# Reading an Interface One Mutation at a Time: A Three-Helix Minibinder on an Electron Transport Protein

The target is an electron transport protein from Pseudomonadota, rich in the cysteine motifs that typically hold iron–sulfur clusters. The sequence used here may be one domain of it.

Target sequence: MNCFIITNANKCIGCRTCEVACVVSHQETQDCASLTPKTFLPRIHVIKGVSVSTATTCRQCEDAPCANVCPNGAITRESDFVHVHQARCIGCKTCVVACPYGAMEVVSRPVVRNSGAGLNLVVEKAEANKCDLCHHRAEGPACIQACPTNAIMCVDRNKLEQLNFEKRRRAALNGIANQIF

The binder is a 70-residue minibinder.

Starting design: PYEDFKDMLEGARKLLEMAKNSPDKEMKKERLEKYLEMALKYVSQFAKGDAEIEEIKKKLEEIREELKSL

This is the structural model for those sequences.
């Protein structure tokens, strides 16, 4: 599967439900009860314009700038998505600079570490946070399922190329020049 | 965060109007019910001790009750 998320601005109502669903989808408990301001780290973002709204997120690039610039090899292009190996992330934010869509953020998450004496410590770990197409969900992207106006869809990149080829073919064979000659 | 809750309330109002005016009313009601379930869970997590967020929660609950009678 070679997909990415797109949003139809004509259907989006700016409600931010996709952001909530995204956060909940990536939590262990899969509910809102554990949400705090520090843990509310959505990977999809509602952008409000004057008369329209939309939601934007990672485009799962084929030749991913974030992967190419990562100094520690933390970001790789898998067959399905661009994957961040969080254990390798050093928090340098180079991937944030490289992303042309503003889809990458480096966030701090509290994690528990065993200190060796039976004590667990809560420390801050930097993570390169972006959409992963909800790779962990058999049901697919949570943002799509939560959208009340069906404004969000997952587009197969190979199918999009085929559809564009058919559009190009139709335009060329049925163009206005045919009507003149 | 407070702008998020306002946006969710406005979204619920828009969805309710769409459900009232649509020939596919049952599908729109189901979508609004799912939306309200998530919105109320989210708002409720942050509402304790905040009068403005509690007011938004109350208005969302009123919309859910109105939907039941629609």
């Amino acid at each position: 599967m070679n997909c990415f998320i797109i949003t139809n601005a004509n259907k989006c109502i700016g409600c931010r439900t996709c952001e909530v669903a995204c956060v909940v989808s990536h939590q262990e408990t899969q509910d809102c009860a554990s949400l705090t301001p520090k843990t509310f780290l959505p990977r999809i973002h509602v952008i409000k314009g004057v008369s329209v709204s939309t939601a934007t997120t990672c485009r799962q690039c084929e030749d991913a700038p974030c992967a190419n610039v990562c100094p520690n090899g933390a970001i790789t292009r898998e067959s399905d998505f661009v994957h961040v190996h969080q254990a390798r992330c050093i928090g340098c934010k180079t991937c944030v600079v490289a992303c042309p869509y503003g889809a990458m953020e480096v966030v701090s998450r509290p994690v528990v570490r065993n200190s060796g004496a039976g004590l667990n410590l809560v420390v801050e770990k930097a993570e390169a946070n972006k959409c992963d197409l909800c790779h962990h969900r058999a049901e697919g992207p949570a943002c799509i399922q939560a959208c009340p106006t069906n404004a969000i869809m997952c587009v197969d990149r190979n199918k999009l190329e085929q559809l564009n080829f058919e559009k190009r073919r139709r335009a060329a064979l049925n163009g206005i020049a045919n009507q003149i000659f | 965060p407070y702008e998020d809750f306002k946006d969710m309330l406005e979204g619920a109002r828009k969805l309710l109007e769409m459900a009232k005016n649509s020939p596919d009313k049952e599908m729109k009601k189901e979508r609004l019910e799912k939306y309200l379930e998530m919105a109320l869970k989210y708002v409720s997590q942050f509402a304790k001790g905040d009068a403005e967020i509690e007011e938004i929660k109350k208005k969302l609950e009123e919309i859910r009750e109105e939907l039941k009678s629609l």

No binding was measured: the structures are models, and every verdict on binding is a computed judgment, drawn from how a structure prediction model rated the interface.

In the starting model, the binder's first two helices make the contacts. On helix 1, Asp4 and Asp7 form salt bridges (paired opposite charges) with the target's Arg16, and Asp7 also reaches the target's Lys48. Asp4 has a less comfortable neighbor too, the like-charged Glu19 of the target. Further along, Lys14 and Leu15 lie against the target's Ile13, and Leu15 also meets Pro148.

Helix 2 runs across more of the surface. Arg31 sits near the target's Cys147, Pro148 and Asn150. Tyr35 covers Cys15, Thr17 and Pro148, while Met38 and Tyr42 meet a nonpolar patch around Val20. Near the end of the helix, Gln45 hydrogen-bonds to the backbone of the target's Ala33 and Leu35, and Phe46 settles against Leu35, Thr36 and Pro37.

Each mutant below is built on the running best, the most favorably predicted design so far. A mutation is carried forward only if its mutant becomes the new running best.

## Mutation P1M

P1M in the binder, when compared with the running best (here the starting design), produces much tighter predicted binding. The mutant becomes the new running best, so Met1 is carried forward.

Position 1 is in the loop before helix 1. Pro1 has no steady contact with the target, whereas Met1 rests against the target's Phe40. A likely reason for the gain is that methionine's long, flexible, nonpolar side chain suits an aromatic neighbor, adding contact where there was none.

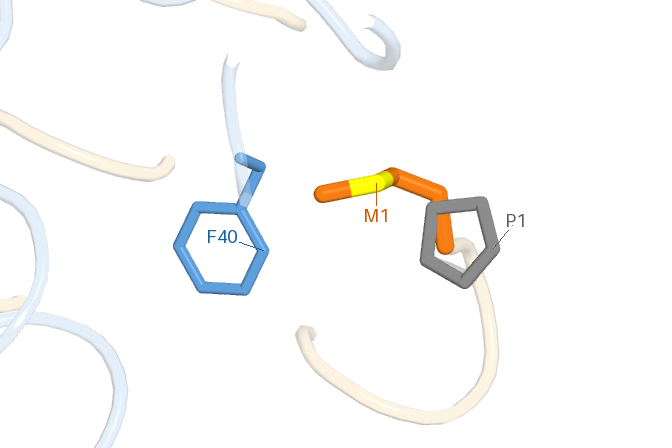
P1M beside the target's Phe40, with the old side chain in gray, the new one in orange and the target in blue. Dashes in these pictures mark polar contacts in a single prediction; a bond that most other predictions lack is treated as absent in the text.

## Mutations G11P and L15F

Variant: G11P with L15F. Verdict: strongly destabilizing for predicted binding. Both mutations are dropped.

Both positions are on helix 1. In the running best, Gly11 only grazes the target's Ile13 and Cys15, while Leu15 sits firmly against Ile13 and Pro148. In the mutant, neither new side chain is placed reliably, so there are no trustworthy new contacts to compare. Proline inside a helix usually disturbs it, which may contribute, but the pair cannot show how much each mutation matters.

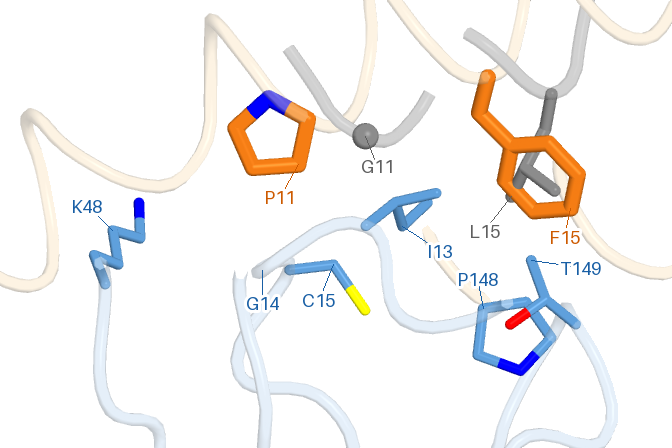
G11P and L15F near the target's Ile13, Gly14, Cys15, Lys48, Pro148 and Thr149.

## Mutation L15R

For this binder, L15R is predicted to hinder binding severely. The running best keeps Leu15.

This mutant tests position 15 alone. Leu15 touches the target's Ile13 and Pro148, two nonpolar residues. The model gives Arg15 no dependable position. The probable problem is polarity: arginine brings a positive charge to a spot where leucine was making purely nonpolar contact.

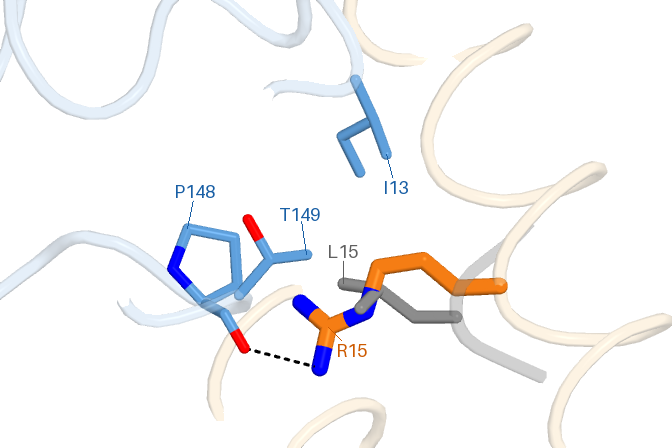
L15R near the target's Ile13, Pro148 and Thr149.

## Mutation Q45I

Introducing Q45I into the binder lowers its predicted affinity for the target by a wide margin. Gln45 stays.

Gln45, on helix 2, does two jobs. It lies against the target's Cys32 and Ala33, and its side chain hydrogen-bonds to the backbone of Ala33 and Leu35. Ile45 keeps the first job and loses the second, since its hydrocarbon side chain cannot hydrogen-bond. The contact with Cys32 and Ala33 survives, so the missing hydrogen bonds are the likeliest explanation.

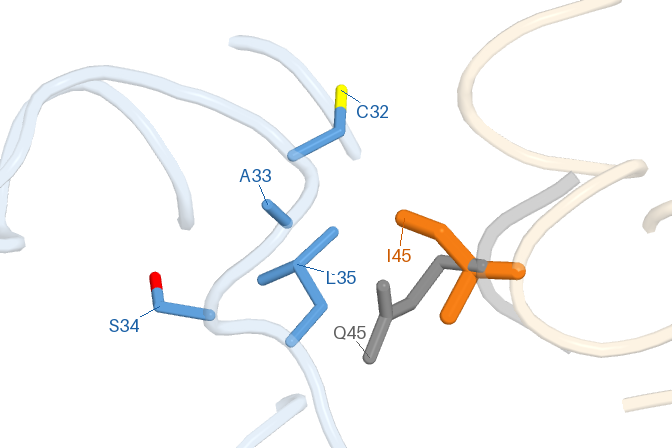
Q45I near the target's Cys32, Ala33, Ser34 and Leu35.

## Mutations Y35M and Y42M

The entry for Y35M with Y42M lists its modelled effect on binding as unfavorable, a plain loss rather than a drastic one. Both tyrosines remain in the running best.

These positions are on helix 2. Tyr35 touches the target's Cys15, Thr17 and Pro148; Met35 keeps the first two and loses Pro148. Tyr42 touches Val20, Leu35 and Phe40; Met42 keeps all three and adds Cys32. Elsewhere, the binder's Met1 gains the target's Pro37, and Lys41 loses Cys32.

The contact list is therefore rearranged more than reduced. Losing two aromatic rings may matter, but the contacts alone do not settle it, and the two mutations are not separated.

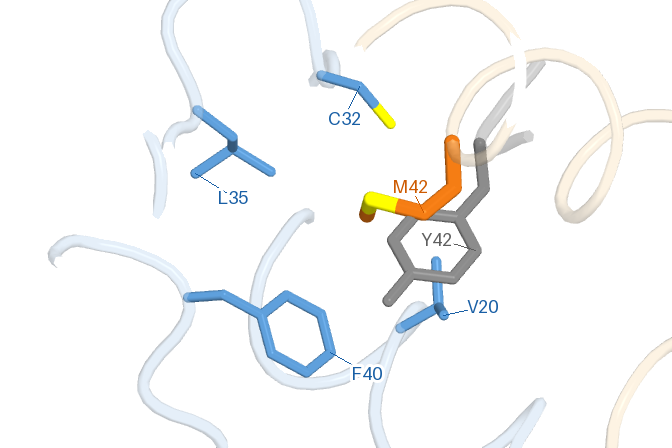
Y42M near the target's Val20, Cys32, Leu35 and Phe40.

## Mutations L15F and K41P

A note on L15F with K41P: the pair is predicted to weaken affinity for the target greatly. Neither mutation is kept.

On helix 1, Leu15 touches the target's Ile13 and Pro148, but Phe15 reaches only Pro148. The binder's neighboring Lys14 also lets go of Ile13. On helix 2, residue 41 stays against Cys32 as either lysine or proline, and Met38 gains a contact with Thr17.

The weaker hold on Ile13 is one possible cause. Another is the proline, which fits poorly within a helix. The mutant cannot tell them apart.

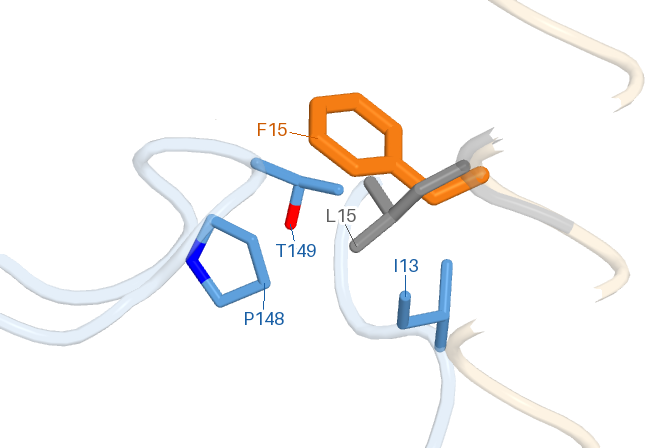
L15F near the target's Ile13, Pro148 and Thr149.

## Mutations Y35R and Y42V

Y35R together with Y42V, when compared with the running best, produces much looser predicted binding. Tyr35 and Tyr42 are retained.

The tyrosines cover two parts of the surface: Tyr35 meets the target's Cys15, Thr17 and Pro148, and Tyr42 meets Val20, Leu35 and Phe40. The model is unsure where either replacement goes. Valine is much smaller than tyrosine and has no ring, so it probably covers less of the patch near Phe40. Arginine adds a charge at position 35. Either change could be responsible, or both.

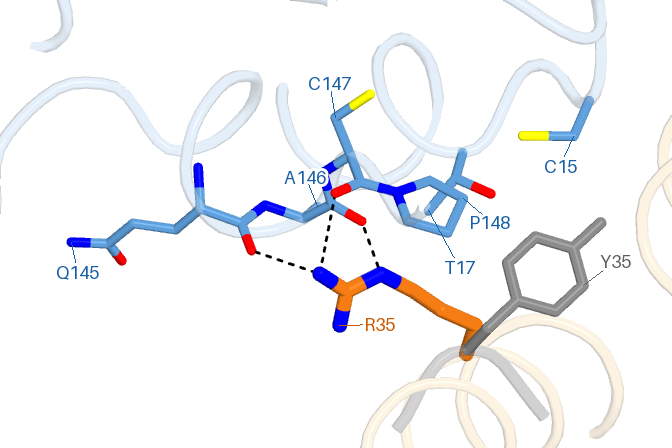
Y35R near the target's Cys15, Thr17, Gln145, Ala146, Cys147 and Pro148.

## Mutation D4Y

Variant: D4Y. Verdict: strongly destabilizing for predicted binding. Asp4 is kept.

Asp4, near the start of helix 1, forms a salt bridge with the target's Arg16, although the like-charged Glu19 is close by. Tyr4 still lies against Arg16 and adds contacts with Glu19 and Phe40. It touches more residues, and it removes the awkward pairing with Glu19. What it lacks is a negative charge to pair with Arg16, and that loss probably outweighs the extra contact.

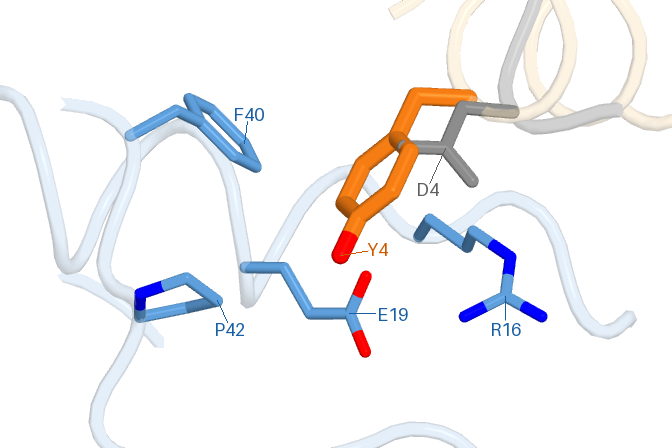
D4Y near the target's Arg16, Glu19, Phe40 and Pro42.

## Mutations Y2K and Y42L

For this binder, Y2K combined with Y42L is predicted to hinder binding severely. Both positions keep their tyrosines.

Tyr2, at the start of helix 1, has no steady contact with the target. Tyr42, on helix 2, touches Val20, Leu35 and Phe40. Neither Lys2 nor Leu42 has a dependable position in the mutant. Since only Tyr42 had contacts to lose, the swap to a smaller side chain without a ring is the more natural suspect. That remains a guess, because the mutations were made together.

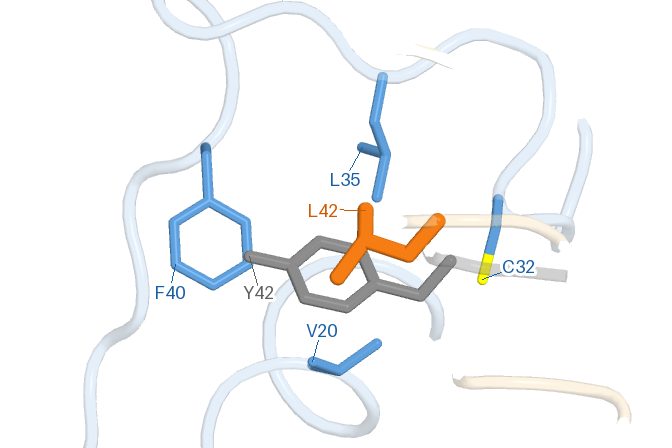
Y42L near the target's Val20, Cys32, Leu35 and Phe40.

## Mutation R31F

Introducing R31F into the binder sharply lowers its predicted affinity for the target. Arg31 stays.

Arg31 is near the start of helix 2. In the running best it makes only light contact with the target's Pro148 and Asn150, having made closer contacts in the starting model. Phe31 cannot be placed with any certainty. Phenylalanine gives up arginine's charge and hydrogen-bonding ability, which may matter here, but such light contacts do not account for so large a predicted loss.

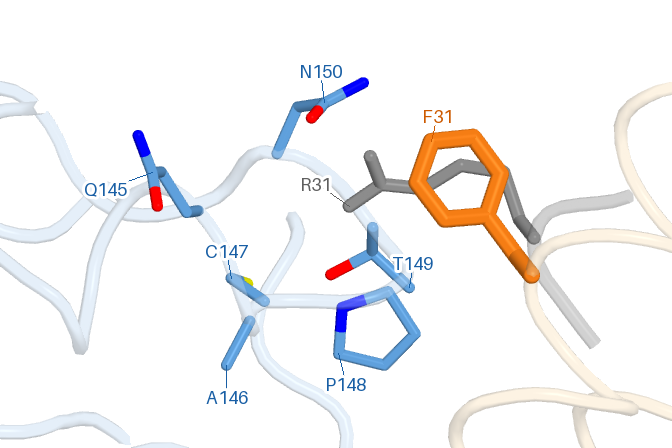
R31F near the target's Gln145, Ala146, Cys147, Pro148, Thr149 and Asn150.

## Mutation M18S

The entry for M18S lists its modelled effect on binding as null. With no predicted gain, the mutation is not carried forward, and Met18 remains.

Met18 is toward the end of helix 1, where it just grazes the target's Ile13. Ser18, smaller and more polar, has no steady contact at all. The near-equal result fits a position at the edge of the interface, where there was little contact to lose.

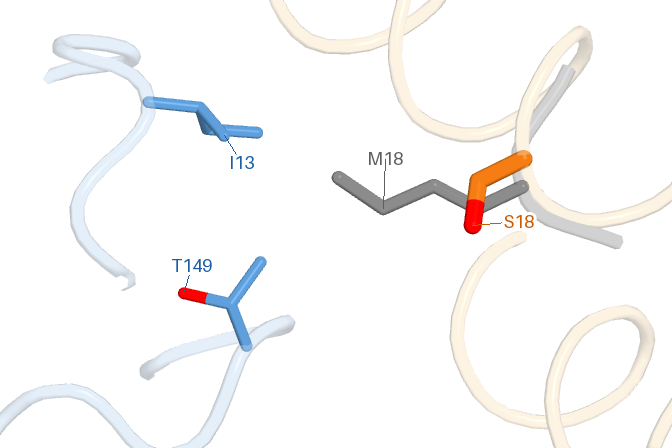
M18S near the target's Ile13 and Thr149.

## Mutation Q45L

A note on Q45L: it is predicted to weaken affinity for the target greatly. Gln45 holds its place.

Gln45 lies against the target's Cys32 and Ala33 while hydrogen-bonding to the backbone of Ala33 and Leu35. Leu45 is close to glutamine in size but nonpolar, and its position in the mutant is uncertain. Whatever its exact pose, leucine's side chain cannot make those hydrogen bonds, which is the likely source of the loss, as with isoleucine.

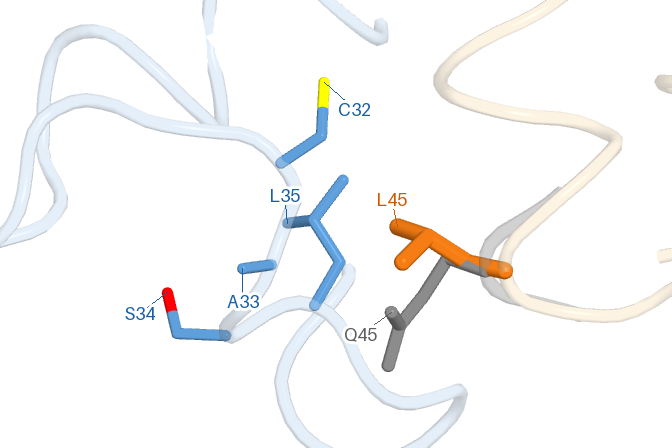
Q45L near the target's Cys32, Ala33, Ser34 and Leu35.

## Mutations D7K and K41A

D7K together with K41A, when compared with the running best, produces much looser predicted binding. Asp7 and Lys41 are both kept.

Asp7, on helix 1, forms salt bridges with two positively charged target residues, Arg16 and Lys48. Lysine reverses the charge, so attraction should turn into repulsion. On helix 2, Lys41 touches the target's Cys32, and alanine is a much shorter replacement. Neither new side chain is modelled with confidence. The charge reversal is a plausible main cause, though the pair does not prove it.

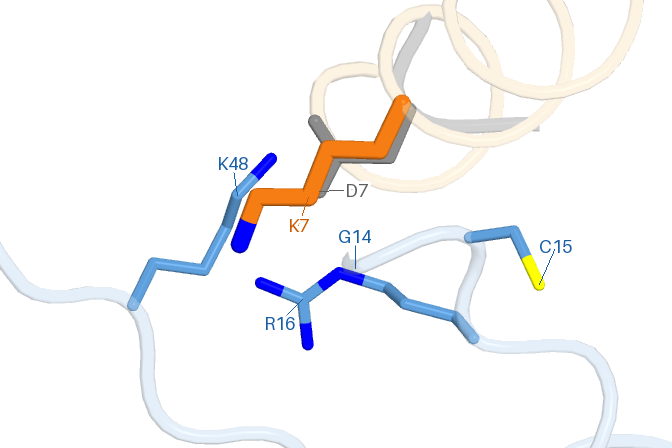
D7K near the target's Gly14, Cys15, Arg16 and Lys48, with the mutant laid onto the earlier design's pose.

## Mutation Q45S

Variant: Q45S. Verdict: strongly destabilizing for predicted binding. Gln45 is retained.

Serine is polar, so this mutant asks whether polarity is enough at position 45. Ser45 does hydrogen-bond to the target, but to the backbone of Cys32 rather than to Ala33 and Leu35. The contact of Gln45 against Cys32 and Ala33 also disappears. Serine is probably too short to do everything glutamine does here.

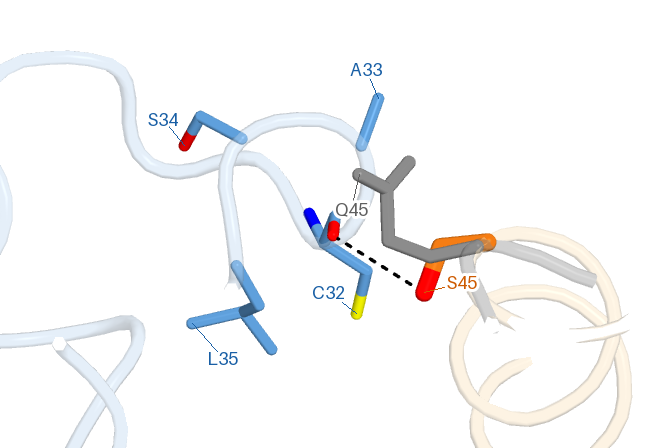
Q45S near the target's Cys32, Ala33, Ser34 and Leu35.

## Mutation D7E

For this binder, D7E is predicted to hinder binding severely. Asp7 remains.

This is a gentle change on paper: glutamate carries the same negative charge as aspartate on a slightly longer side chain. Asp7 pairs with the target's Arg16 and Lys48, but the model does not settle on a position for Glu7. Because the charge is unchanged, the extra length is the likely difficulty. Without a reliable pose, the details stay open.

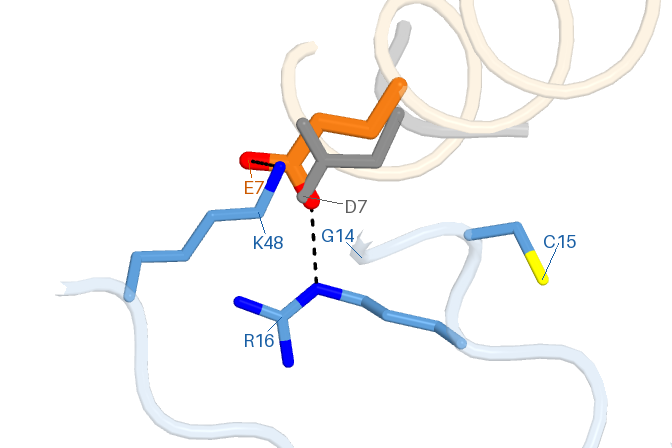
D7E near the target's Gly14, Cys15, Arg16 and Lys48.

## Mutations Y35H and Q45R

Introducing Y35H and Q45R into the binder raises its predicted affinity for the target, by a clear but not dramatic margin. The mutant becomes the new running best, and both mutations are carried forward alongside Met1.

His35 stays against the target's Cys15 and hydrogen-bonds to Thr17, but gives up Pro148. Arg45 keeps the hydrogen bonds to the backbone of Ala33 and Leu35, keeps its contact with Cys32 and Ala33, and now also lies against Leu35. There are small costs nearby: the binder's Lys41 loses Cys32, and Tyr42 loses Leu35.

Arginine is long and polar, so it can plausibly do glutamine's work and cover a little more surface. How the gain divides between the two mutations is unknown.

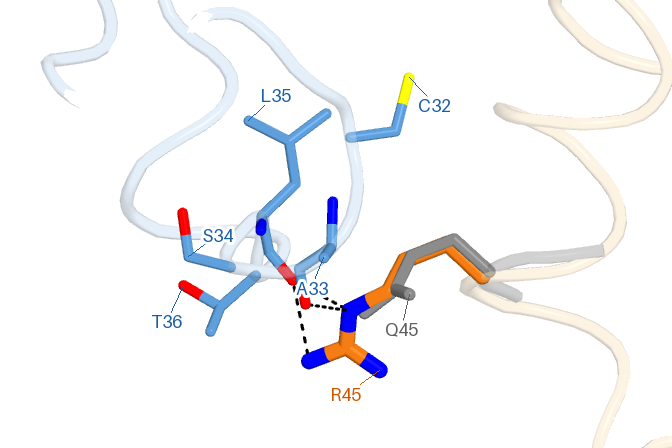
Q45R near the target's Cys32, Ala33, Ser34, Leu35 and Thr36.

## Mutations M8Q and R31Y

The entry for M8Q with R31Y lists its modelled effect on binding as unfavorable, again a plain loss. Met8 and Arg31 stay.

Met8, on helix 1, rests against the target's Val20. Gln8 leaves Val20 and hydrogen-bonds to the backbone of Cys15 instead. On helix 2, Tyr31 makes firmer contact than Arg31 did, touching Pro148 and Thr149. Other binder residues gain as well: Lys14 hydrogen-bonds to the backbone of Ile13, and Lys34 reaches Ala146 and the backbone of Cys147.

The mutant thus gains contacts overall yet is predicted to bind less well. Losing the nonpolar match between Met8 and Val20 may be part of the reason, but the contacts do not explain the result fully, and the mutations are not separated.

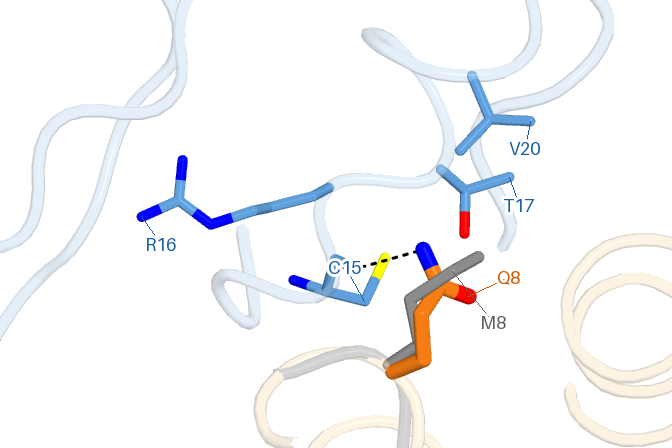
M8Q near the target's Cys15, Arg16, Thr17 and Val20.

## Mutation L15I

A note on L15I: it is predicted to weaken affinity for the target, by a plain margin. Leu15 is kept.

Isoleucine has the same atoms as leucine in a different branching pattern, and Ile15 still touches the target's Ile13 and Pro148. Around it, Arg31 gains contact with Pro148 and a hydrogen bond to Asn150, Tyr42 regains Leu35, and Arg45 loses its contact with Leu35. The changed shape may fit less well, but the contact list does not show why the prediction falls.

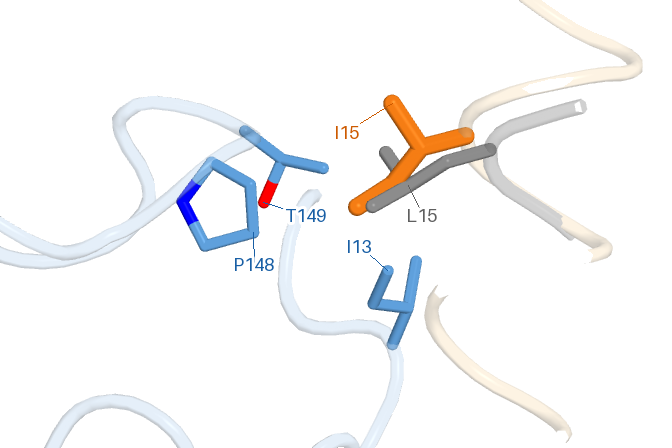
L15I near the target's Ile13, Pro148 and Thr149.

## The best design

The overall best is the mutant that combines P1M, Y35H and Q45R. It is predicted to bind far better than the starting design, and its interface is modelled with confidence.

Final design: MYEDFKDMLEGARKLLEMAKNSPDKEMKKERLEKHLEMALKYVSRFAKGDAEIEEIKKKLEEIREELKSL

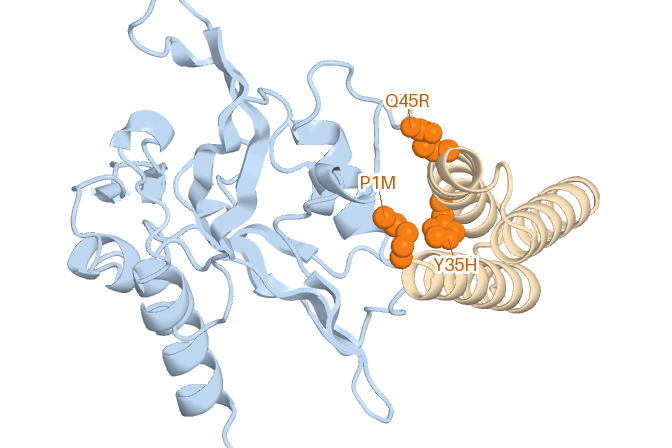
The whole final complex, with the target in pale blue, the binder in pale orange and the side chains that differ from the start as orange spheres.

## What this target wants from a binder

The predictions favor negative charge at the start of helix 1, facing the target's Arg16 and Lys48. Aspartate is preferred at positions 4 and 7. At position 7 even glutamate is predicted to cost a great deal, so length seems to matter as well as charge.

Beside the target's Ile13 and Pro148, they favor leucine at position 15. Arginine is strongly disfavored there and isoleucine moderately so; phenylalanine appears only in losing pairs. Methionine at position 1 is favored against Phe40, and methionine at position 8 looks suited to Val20, though that second lesson rests on a paired mutant.

Position 45 gives the clearest lesson. It faces backbone groups at Ala33 and Leu35, and the predictions favor a side chain that is both long and polar. Glutamine serves, and arginine is part of the best design. Isoleucine and leucine lack the polarity, and serine lacks the length.

Other preferences on helix 2 are less certain. Histidine at position 35 belongs to the best design, while methionine and arginine there occur only in losing pairs. Tyrosine at position 42 looks worth keeping, since methionine, valine and leucine all accompany losses, but never alone. Arginine at position 31 is favored over phenylalanine, for reasons the contacts leave unclear.

What to avoid follows from this: reversed or missing charge opposite Arg16, nonpolar side chains at position 45 and, more tentatively, proline within the helices. Position 18 appears tolerant, so changes there are expected to matter little. Finally, adding contacts is not enough. D4Y and the M8Q and R31Y pair both gained some and were still predicted to bind less well, which suggests that the kind of contact matters more than the number.